# Design review: a minibinder against toxin RelE2

The starting design was a helical minibinder of 87 residues, set against the toxin RelE2 from Methylobacteriaceae.

Target sequence: MRPVVLSWHARADLREIAAFIAADDPARAARFVTELRARCQSLSHHPMQDRPAPEIDPDLRILVFRAYLILHRVHDDTVRIDRVVHAARDLSALWPHD

Starting design: HPLEKAAKKKAKKFLRMLKKFKKMGENGEPIDEFQNKLVLAFAYYMVGVMMVLSNPEISKKRKEKIKKMFKKHVYALEDVYNEMDAN

Predicted complex (target, then binder):
Amino acid sequence: MRPVVLSWHARADLREIAAFIAADDPARAARFVTELRARCQSLSHHPMQDRPAPEIDPDLRILVFRAYLILHRVHDDTVRIDRVVHAARDLSALWPHD
Amino acid sequence: HPLEKAAKKKAKKFLRMLKKFKKMGENGEPIDEFQNKLVLAFAYYMVGVMMVLSNPEISKKRKEKIKKMFKKHVYALEDVYNEMDAN
Repeated sequence: MRPVVLSWHARADLREIAAFIAADDPARAARFVTELRARCQSLSHHPMQDRPAPEIDPDLRILVFRAYLILHRVHDDTVRIDRVVHAARDLSALWPHD
Repeated sequence: HPLEKAAKKKAKKFLRMLKKFKKMGENGEPIDEFQNKLVLAFAYYMVGVMMVLSNPEISKKRKEKIKKMFKKHVYALEDVYNEMDAN
């Protein structure tokens, strides 16, 4: 069982998403953050729902949460959450040009 | 193109499962096990789209069409979750 650590960029992503939701519904934003963190923590025991994304980076894995993608890597002693992105709004962050 | 056909096939399966998922939510049925299957279907669909977008033989216009289709289906997924949250 590996501890799950959010990168600085992933924490910033989460704050931005929470702010986006909170502009309309602060209580929903709080629930979203709680649920997303719990989903991230499930990676500590290597869940069946994530998948490799070698087409982006050989070491990258993707976990789906609702309409969001949790981009992460598994290291010897940790799971590191690199980014949290919306699968539609942030599409360009996942696909390089050409 | 075969990759486009494959992506559209995965989209069709995903939408069928999304429709069932929505109905299960409306009926108050347990969703946990089916949600895992839906997530997997979405992941395969996303991979199919990524393969189209990364193929240099497919025109930019056709890539944009697949991308628009995928975005529309992501928003449909989000709408289903939002409806479940409201209920």

Binder helix 2 laid mostly nonpolar side chains over target Arg51, Ile56, Ile62, Val64, Leu69 and Trp95. Helix 3 ran from target Leu91, past Ala88, Ala87 and His86, to Ala67 and Arg66. All structures were modelled, and every effect on binding was computed from them rather than measured. Each variant was made from the best design so far and compared with it.

## Helix 3 and its neighbours on helix 2

Glu78→Trp replaced a glutamate that touched target Ala67 and hydrogen-bonded to target His86. Predicted binding deteriorated sharply. The variant could not be placed reliably on the target, perhaps because it lost that hydrogen bond and had a bulky ring to accommodate.

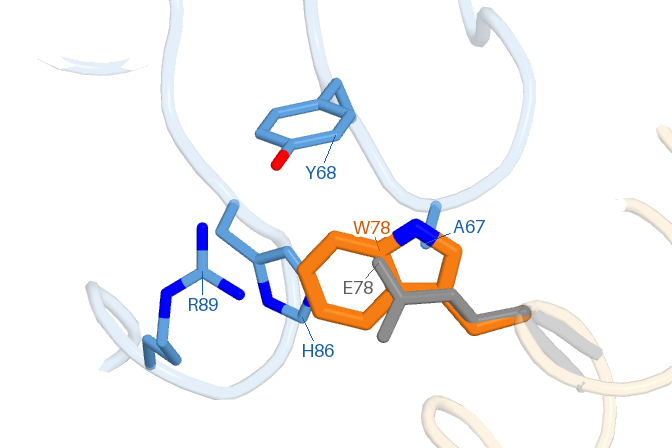
Glu78→Trp is overlaid on the earlier pose near target Ala67 and His86, with the old side chain gray, the new one orange and target residues blue. Each close-up shows one of several predicted models, with close polar atoms joined by dashes; the text goes by what most predictions agree on, which may be fewer bonds.

Val47→Ile/Lys71→Gln/Val74→Ala changed residues that met target Arg51, Ala88 with Leu91, and Ala87 with Ala88, respectively. According to the prediction, the binder became no better or worse at holding the target. Ile47 also reached target Ala53 and Glu55, Gln71 gave up target Leu91 but hydrogen-bonded to the Ala88 backbone, and Ala74 kept both neighbours. Small gains and losses may have cancelled.

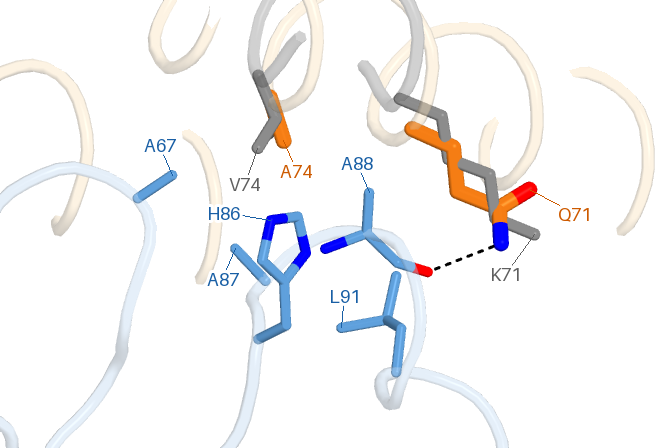
Val74→Ala and Lys71→Gln are shown beside target Ala87, Ala88 and Leu91.

Tyr75→Phe/Glu78→Lys/Tyr81→His altered the tyrosine against target His86 and Ala88, the glutamate bonded to that histidine, and the tyrosine against target Arg66. With these substitutions, the target was expected to be held far more weakly. No dependable binding arrangement emerged. Charge reversal at position 78 was a plausible cause, though this variant did not isolate it.

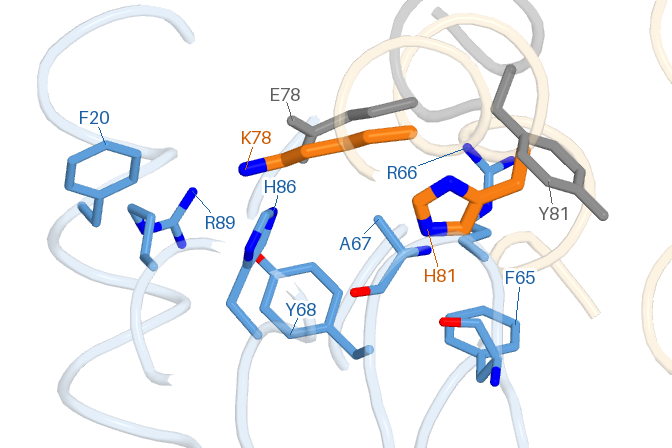
Glu78→Lys and Tyr81→His are overlaid on the earlier pose near target Arg66, Ala67 and His86.

Tyr81→His alone changed the ring resting on target Arg66. In the modelled complex, it greatly reduced affinity. His81 still met that arginine, while binder Lys71 lost target Leu91. Tyrosine's broader ring probably made a better surface for the long arginine side chain.

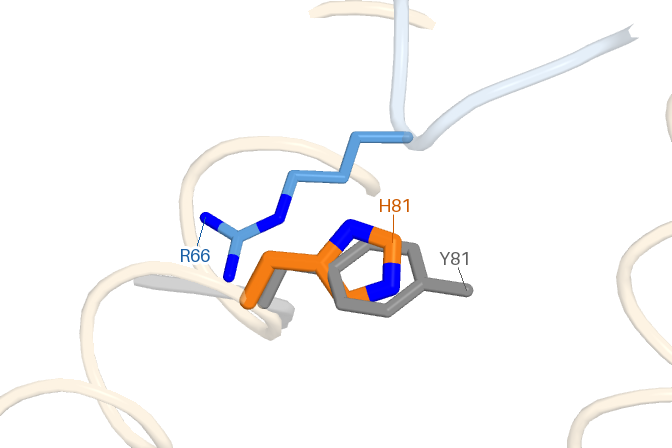
Tyr81→His is shown with target Arg66.

## Around target Val64 and His86, and binder helix 1

Val39→Met lengthened a side chain that lay against target Val64. Computed binding remained comparable. Met39 touched target Arg66 instead, apparently trading one contact for another of similar worth.

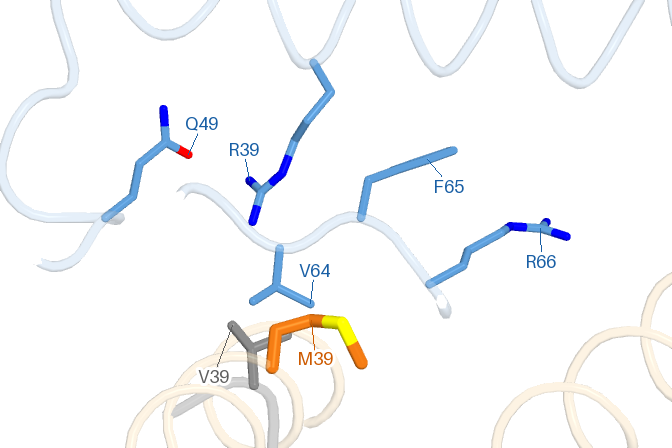
Val39→Met is shown near target Val64 and Arg66.

Glu78→Val put a small, branched hydrocarbon in place of the hydrogen-bond partner of target His86. The prediction made this binder much worse at holding the target, and its placement was uncertain. Since valine is compact, the missing carboxylate seemed a likelier explanation than excess bulk.

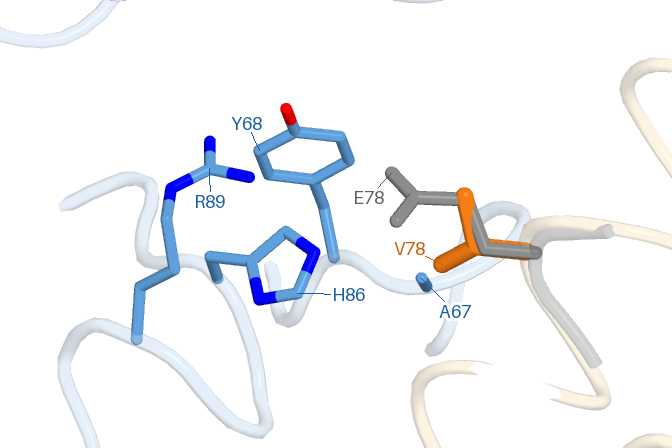
Glu78→Val is overlaid on the earlier pose beside target Ala67, Tyr68, His86 and Arg89.

Leu15→Lys added a charge on helix 1, at a position with no lasting target contact. The target was expected to be held about as tightly. Lys15 also stayed off the interface, which probably explained the indifference, although a hydrogen bond appeared between binder Asn82 and target Arg28.

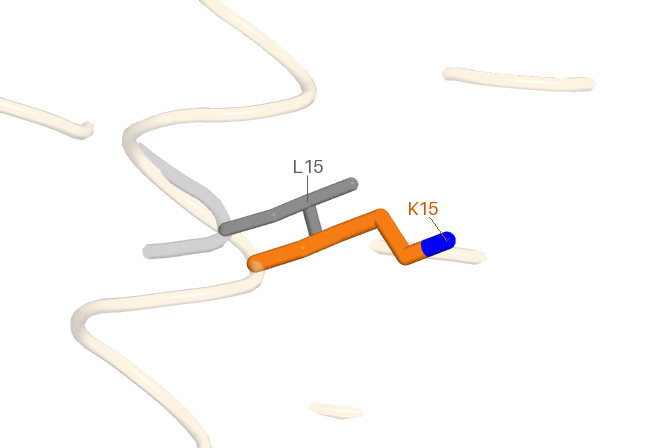
Leu15→Lys is shown with no target residue near enough to draw.

Phe42→Met exchanged a ring on target Val64 for a flexible chain. The substitution was roughly neutral for predicted affinity. Met42 only grazed target Val64 and Ala87, but binder Ala43 gained contact with target Arg51, possibly compensating.

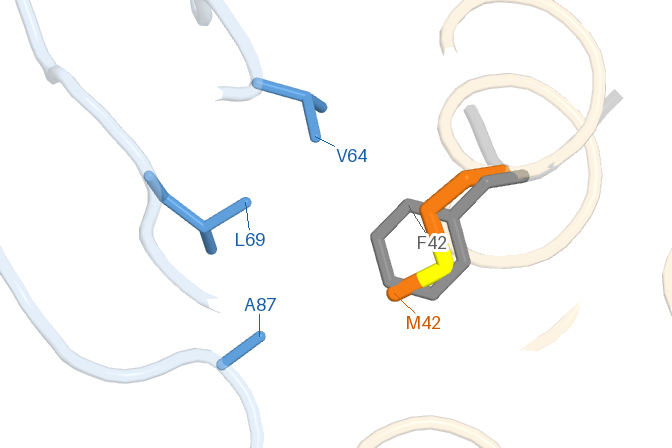
Phe42→Met is shown among target Val64, Leu69 and Ala87.

Val39→Asn replaced the hydrocarbon beside target Val64 with a small polar amide. Predicted binding improved greatly, and this variant displaced the start as the best design so far. Asn39 still touched the valine, while binder Asn36, Tyr44 and Val47 gained target Gln49, Arg51 and Glu55, respectively. Helix 2 may have settled more closely, since the contact at position 39 did not itself explain the gain.

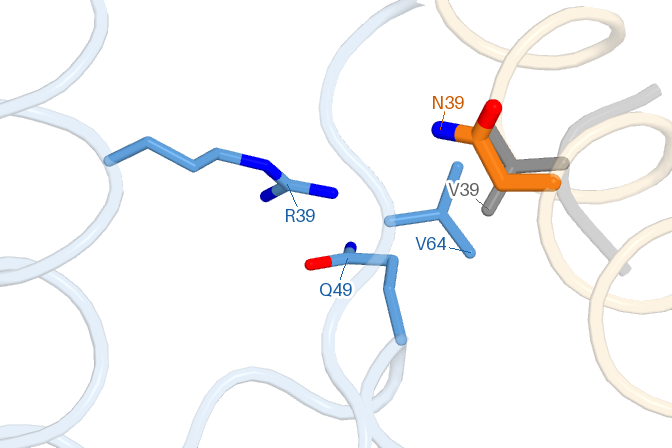
Val39→Asn is shown near target Arg39, Gln49 and Val64.

With Asn39 carried forward, Glu78→Gly removed the side chain that met target Ala67 and His86. According to the prediction, the binder's hold became far poorer, and no trustworthy complex was obtained. Glycine can destabilize a helix, but the loss shared by every replacement here was the carboxylate, which pointed again to its bond with the histidine.

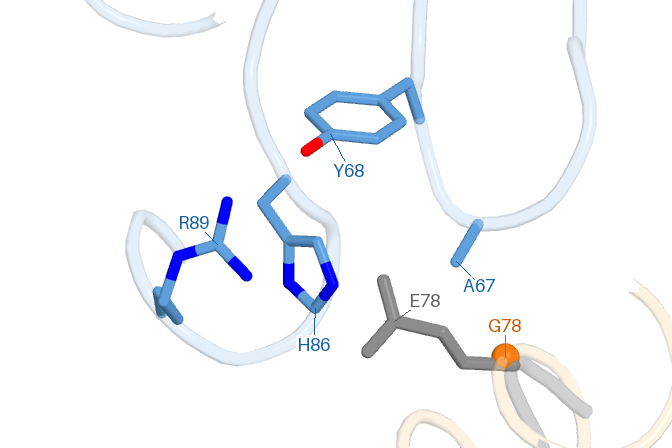
Glu78→Gly is overlaid on the earlier pose near target Ala67 and His86.

## The surface around target Leu91 and Trp95

Lys67→Ala shortened a binder side chain that leaned on target Leu91. The modelled hold on the target was about equally tight. The alanine scarcely reached the leucine, suggesting that the lysine's contact had contributed little.

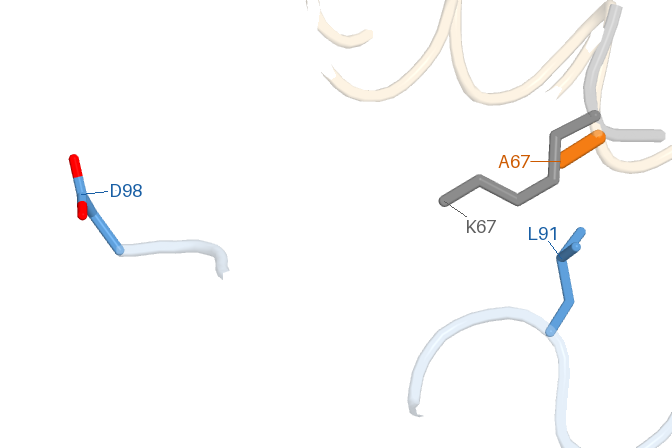
Lys67→Ala is shown with target Leu91 and Asp98.

Met46→Phe introduced a ring where methionine touched target Ile62 and Leu69. This enhanced computed affinity, and the variant became the best design so far. Phe46 kept both contacts and added target Leu94. The larger, more rigid side chain probably filled this hydrophobic patch more completely.

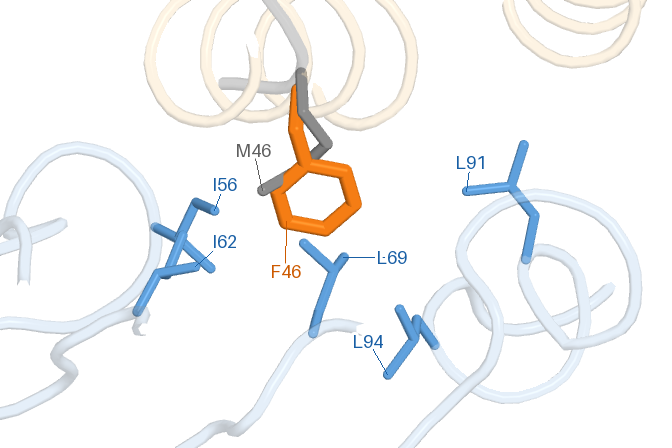
Met46→Phe is shown among target Ile62, Leu69 and Leu94.

Lys67→Ala was then made in the design carrying Asn39 and Phe46, where the lysine still lay against target Leu91. Predicted binding stayed much the same. The alanine again made only a glancing contact, while binder Leu53 now met that leucine and may have covered for it.

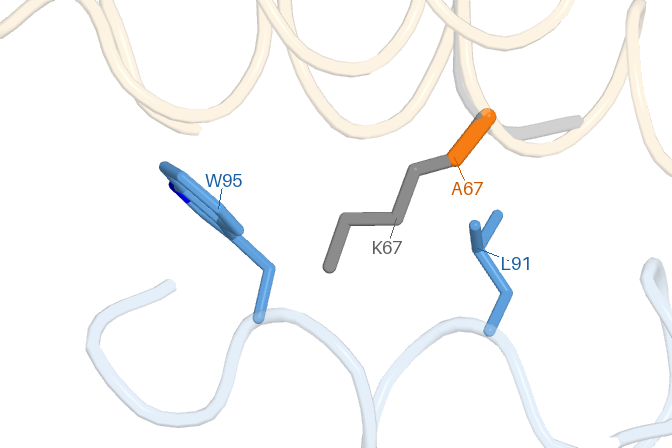
Lys67→Ala is shown beside target Leu91 and Trp95.

Lys71→Gln removed the charge from a residue lying over target Ala88 and Leu91. By the prediction, the binder held the target about as well as before. Gln71 kept both contacts and hydrogen-bonded to the alanine's backbone. Binder Phe46 also reached target Ile56, and binder Lys67 bonded to target Ser92. Such hydrogen bonds may merely have replaced ones made with water.

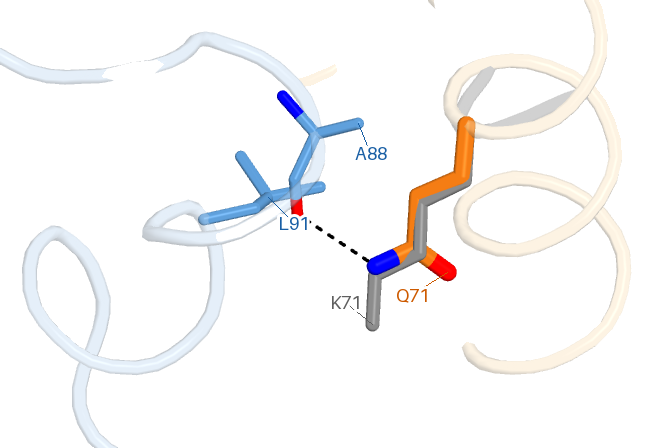
Lys71→Gln is shown with target Ala88 and Leu91.

Tyr44→Asp/Ser54→Leu/Lys67→Met changed residues touching target Arg51, Trp95 and Leu91, respectively. The target was expected to be held more tightly, and all three were carried forward in the best design so far. Asp44 formed a salt bridge with target Arg51, Leu54 covered target Trp95 and Pro96, and Met67 spanned target Leu91 and Trp95. Charge pairing and added nonpolar contact plausibly outweighed the new proximity of binder Lys10 to the like-charged arginine, but no single substitution could be credited.

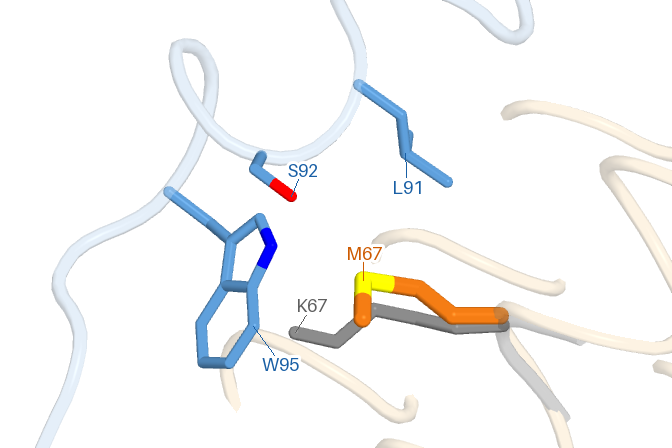
Lys67→Met is shown near target Leu91, Ser92 and Trp95.

## The rim of the interface

Asn36→Tyr/Leu40→Ile/Leu77→Lys changed residues that only brushed the target, respectively at Gln49, at Gln49 through Arg51, and at Arg66 and Ala67. The variant was about neutral for modelled affinity. Tyr36 lay against target Met48 and Gln49 and hydrogen-bonded to the methionine's backbone, Ile40 remained peripheral, and Lys77 bonded to the backbone of target Arg66. Competition from water probably limited the value of these bonds.

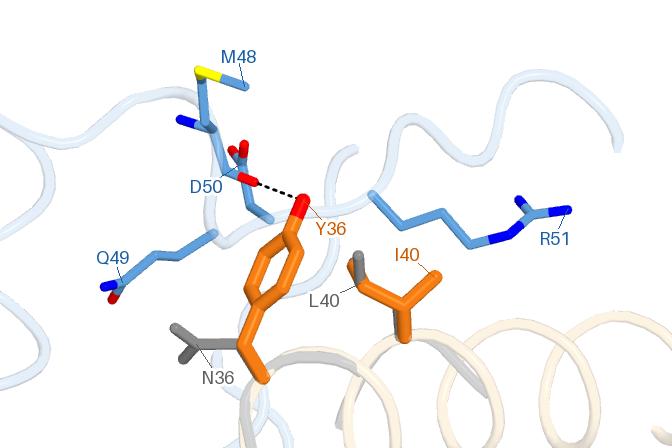
Asn36→Tyr and Leu40→Ile are shown along target Met48, Gln49, Asp50 and Arg51.

Leu77→Gln placed an amide where leucine lightly touched target Arg66 and Ala67. Computed binding remained comparable. Gln77 hydrogen-bonded to the arginine's backbone as lysine had, again suggesting little net benefit from that bond.

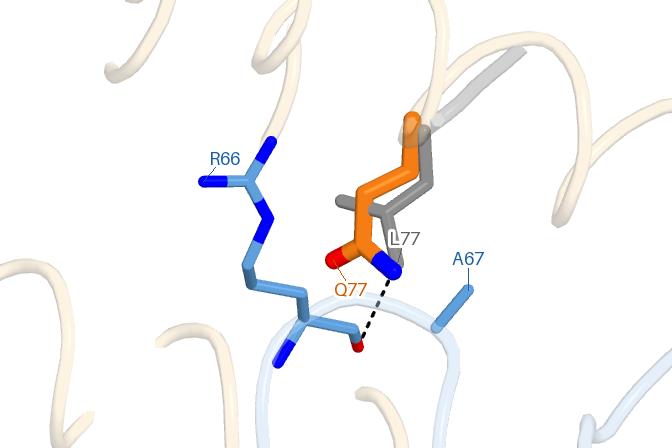
Leu77→Gln is shown beside target Arg66 and Ala67.

Lys71→Arg kept the positive charge over target Ala88 and Leu91 but enlarged the group bearing it. The predicted hold was neither better nor worse. Arg71 hydrogen-bonded to target Ser92 and the Ala88 backbone but no longer rested on the leucine, apparently an even exchange.

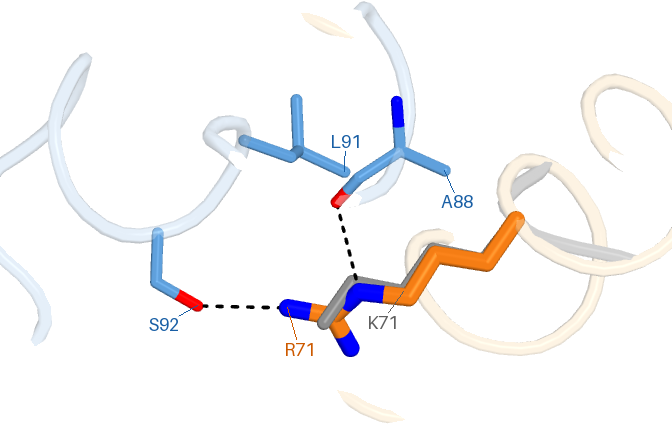
Lys71→Arg is shown with target Ala88, Leu91 and Ser92.

Lys37→Glu/Leu54→Arg/Glu57→Lys reversed two charges that had no persistent target contact and replaced the leucine on target Trp95 and Pro96. The target was expected to be held about equally tightly. Arg54 turned to target Ile56 and hydrogen-bonded to its backbone, while binder Leu53 lost target Leu91 and bonded through its own backbone to target Trp95. The new interactions may have offset the lost nonpolar contact.

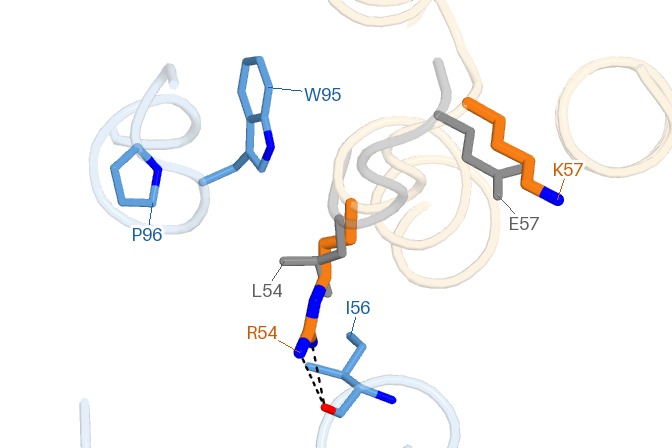
Leu54→Arg and Glu57→Lys are shown near target Ile56, Trp95 and Pro96.

## The interface as a whole

The best design overall carried Val39→Asn/Tyr44→Asp/Met46→Phe/Ser54→Leu/Lys67→Met. It was predicted to bind far better than the start, and its interface was modelled with confidence.

Final design: HPLEKAAKKKAKKFLRMLKKFKKMGENGEPIDEFQNKLNLAFADYFVGVMMVLLNPEISKKRKEKIMKMFKKHVYALEDVYNEMDAN

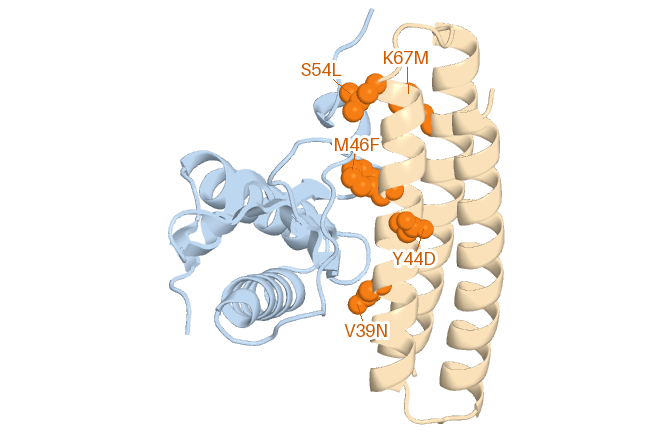
The final complex is shown with the target pale blue, the binder pale orange and side chains that differ from the start as orange spheres.

On helix 3, the predictions favored keeping Glu78 hydrogen-bonded to target His86 and the broad ring of Tyr81 against target Arg66. Binder Asp85 formed a salt bridge with the same arginine, though it was never varied. On helix 2, they favored a small amide, Asn39, beside target Val64 and an aromatic Phe46 among target Ile62, Leu69 and Leu94. As a group, they also favored an acidic Asp44 facing target Arg51 and nonpolar Leu54 and Met67 around target Trp95.

The substitutions to avoid were those that removed the glutamate at binder position 78 or shrank Tyr81 to histidine. Binder positions 15, 42, 71 and 77 tolerated what was tried, and extra hydrogen bonds to the target's backbone brought no clear predicted gain.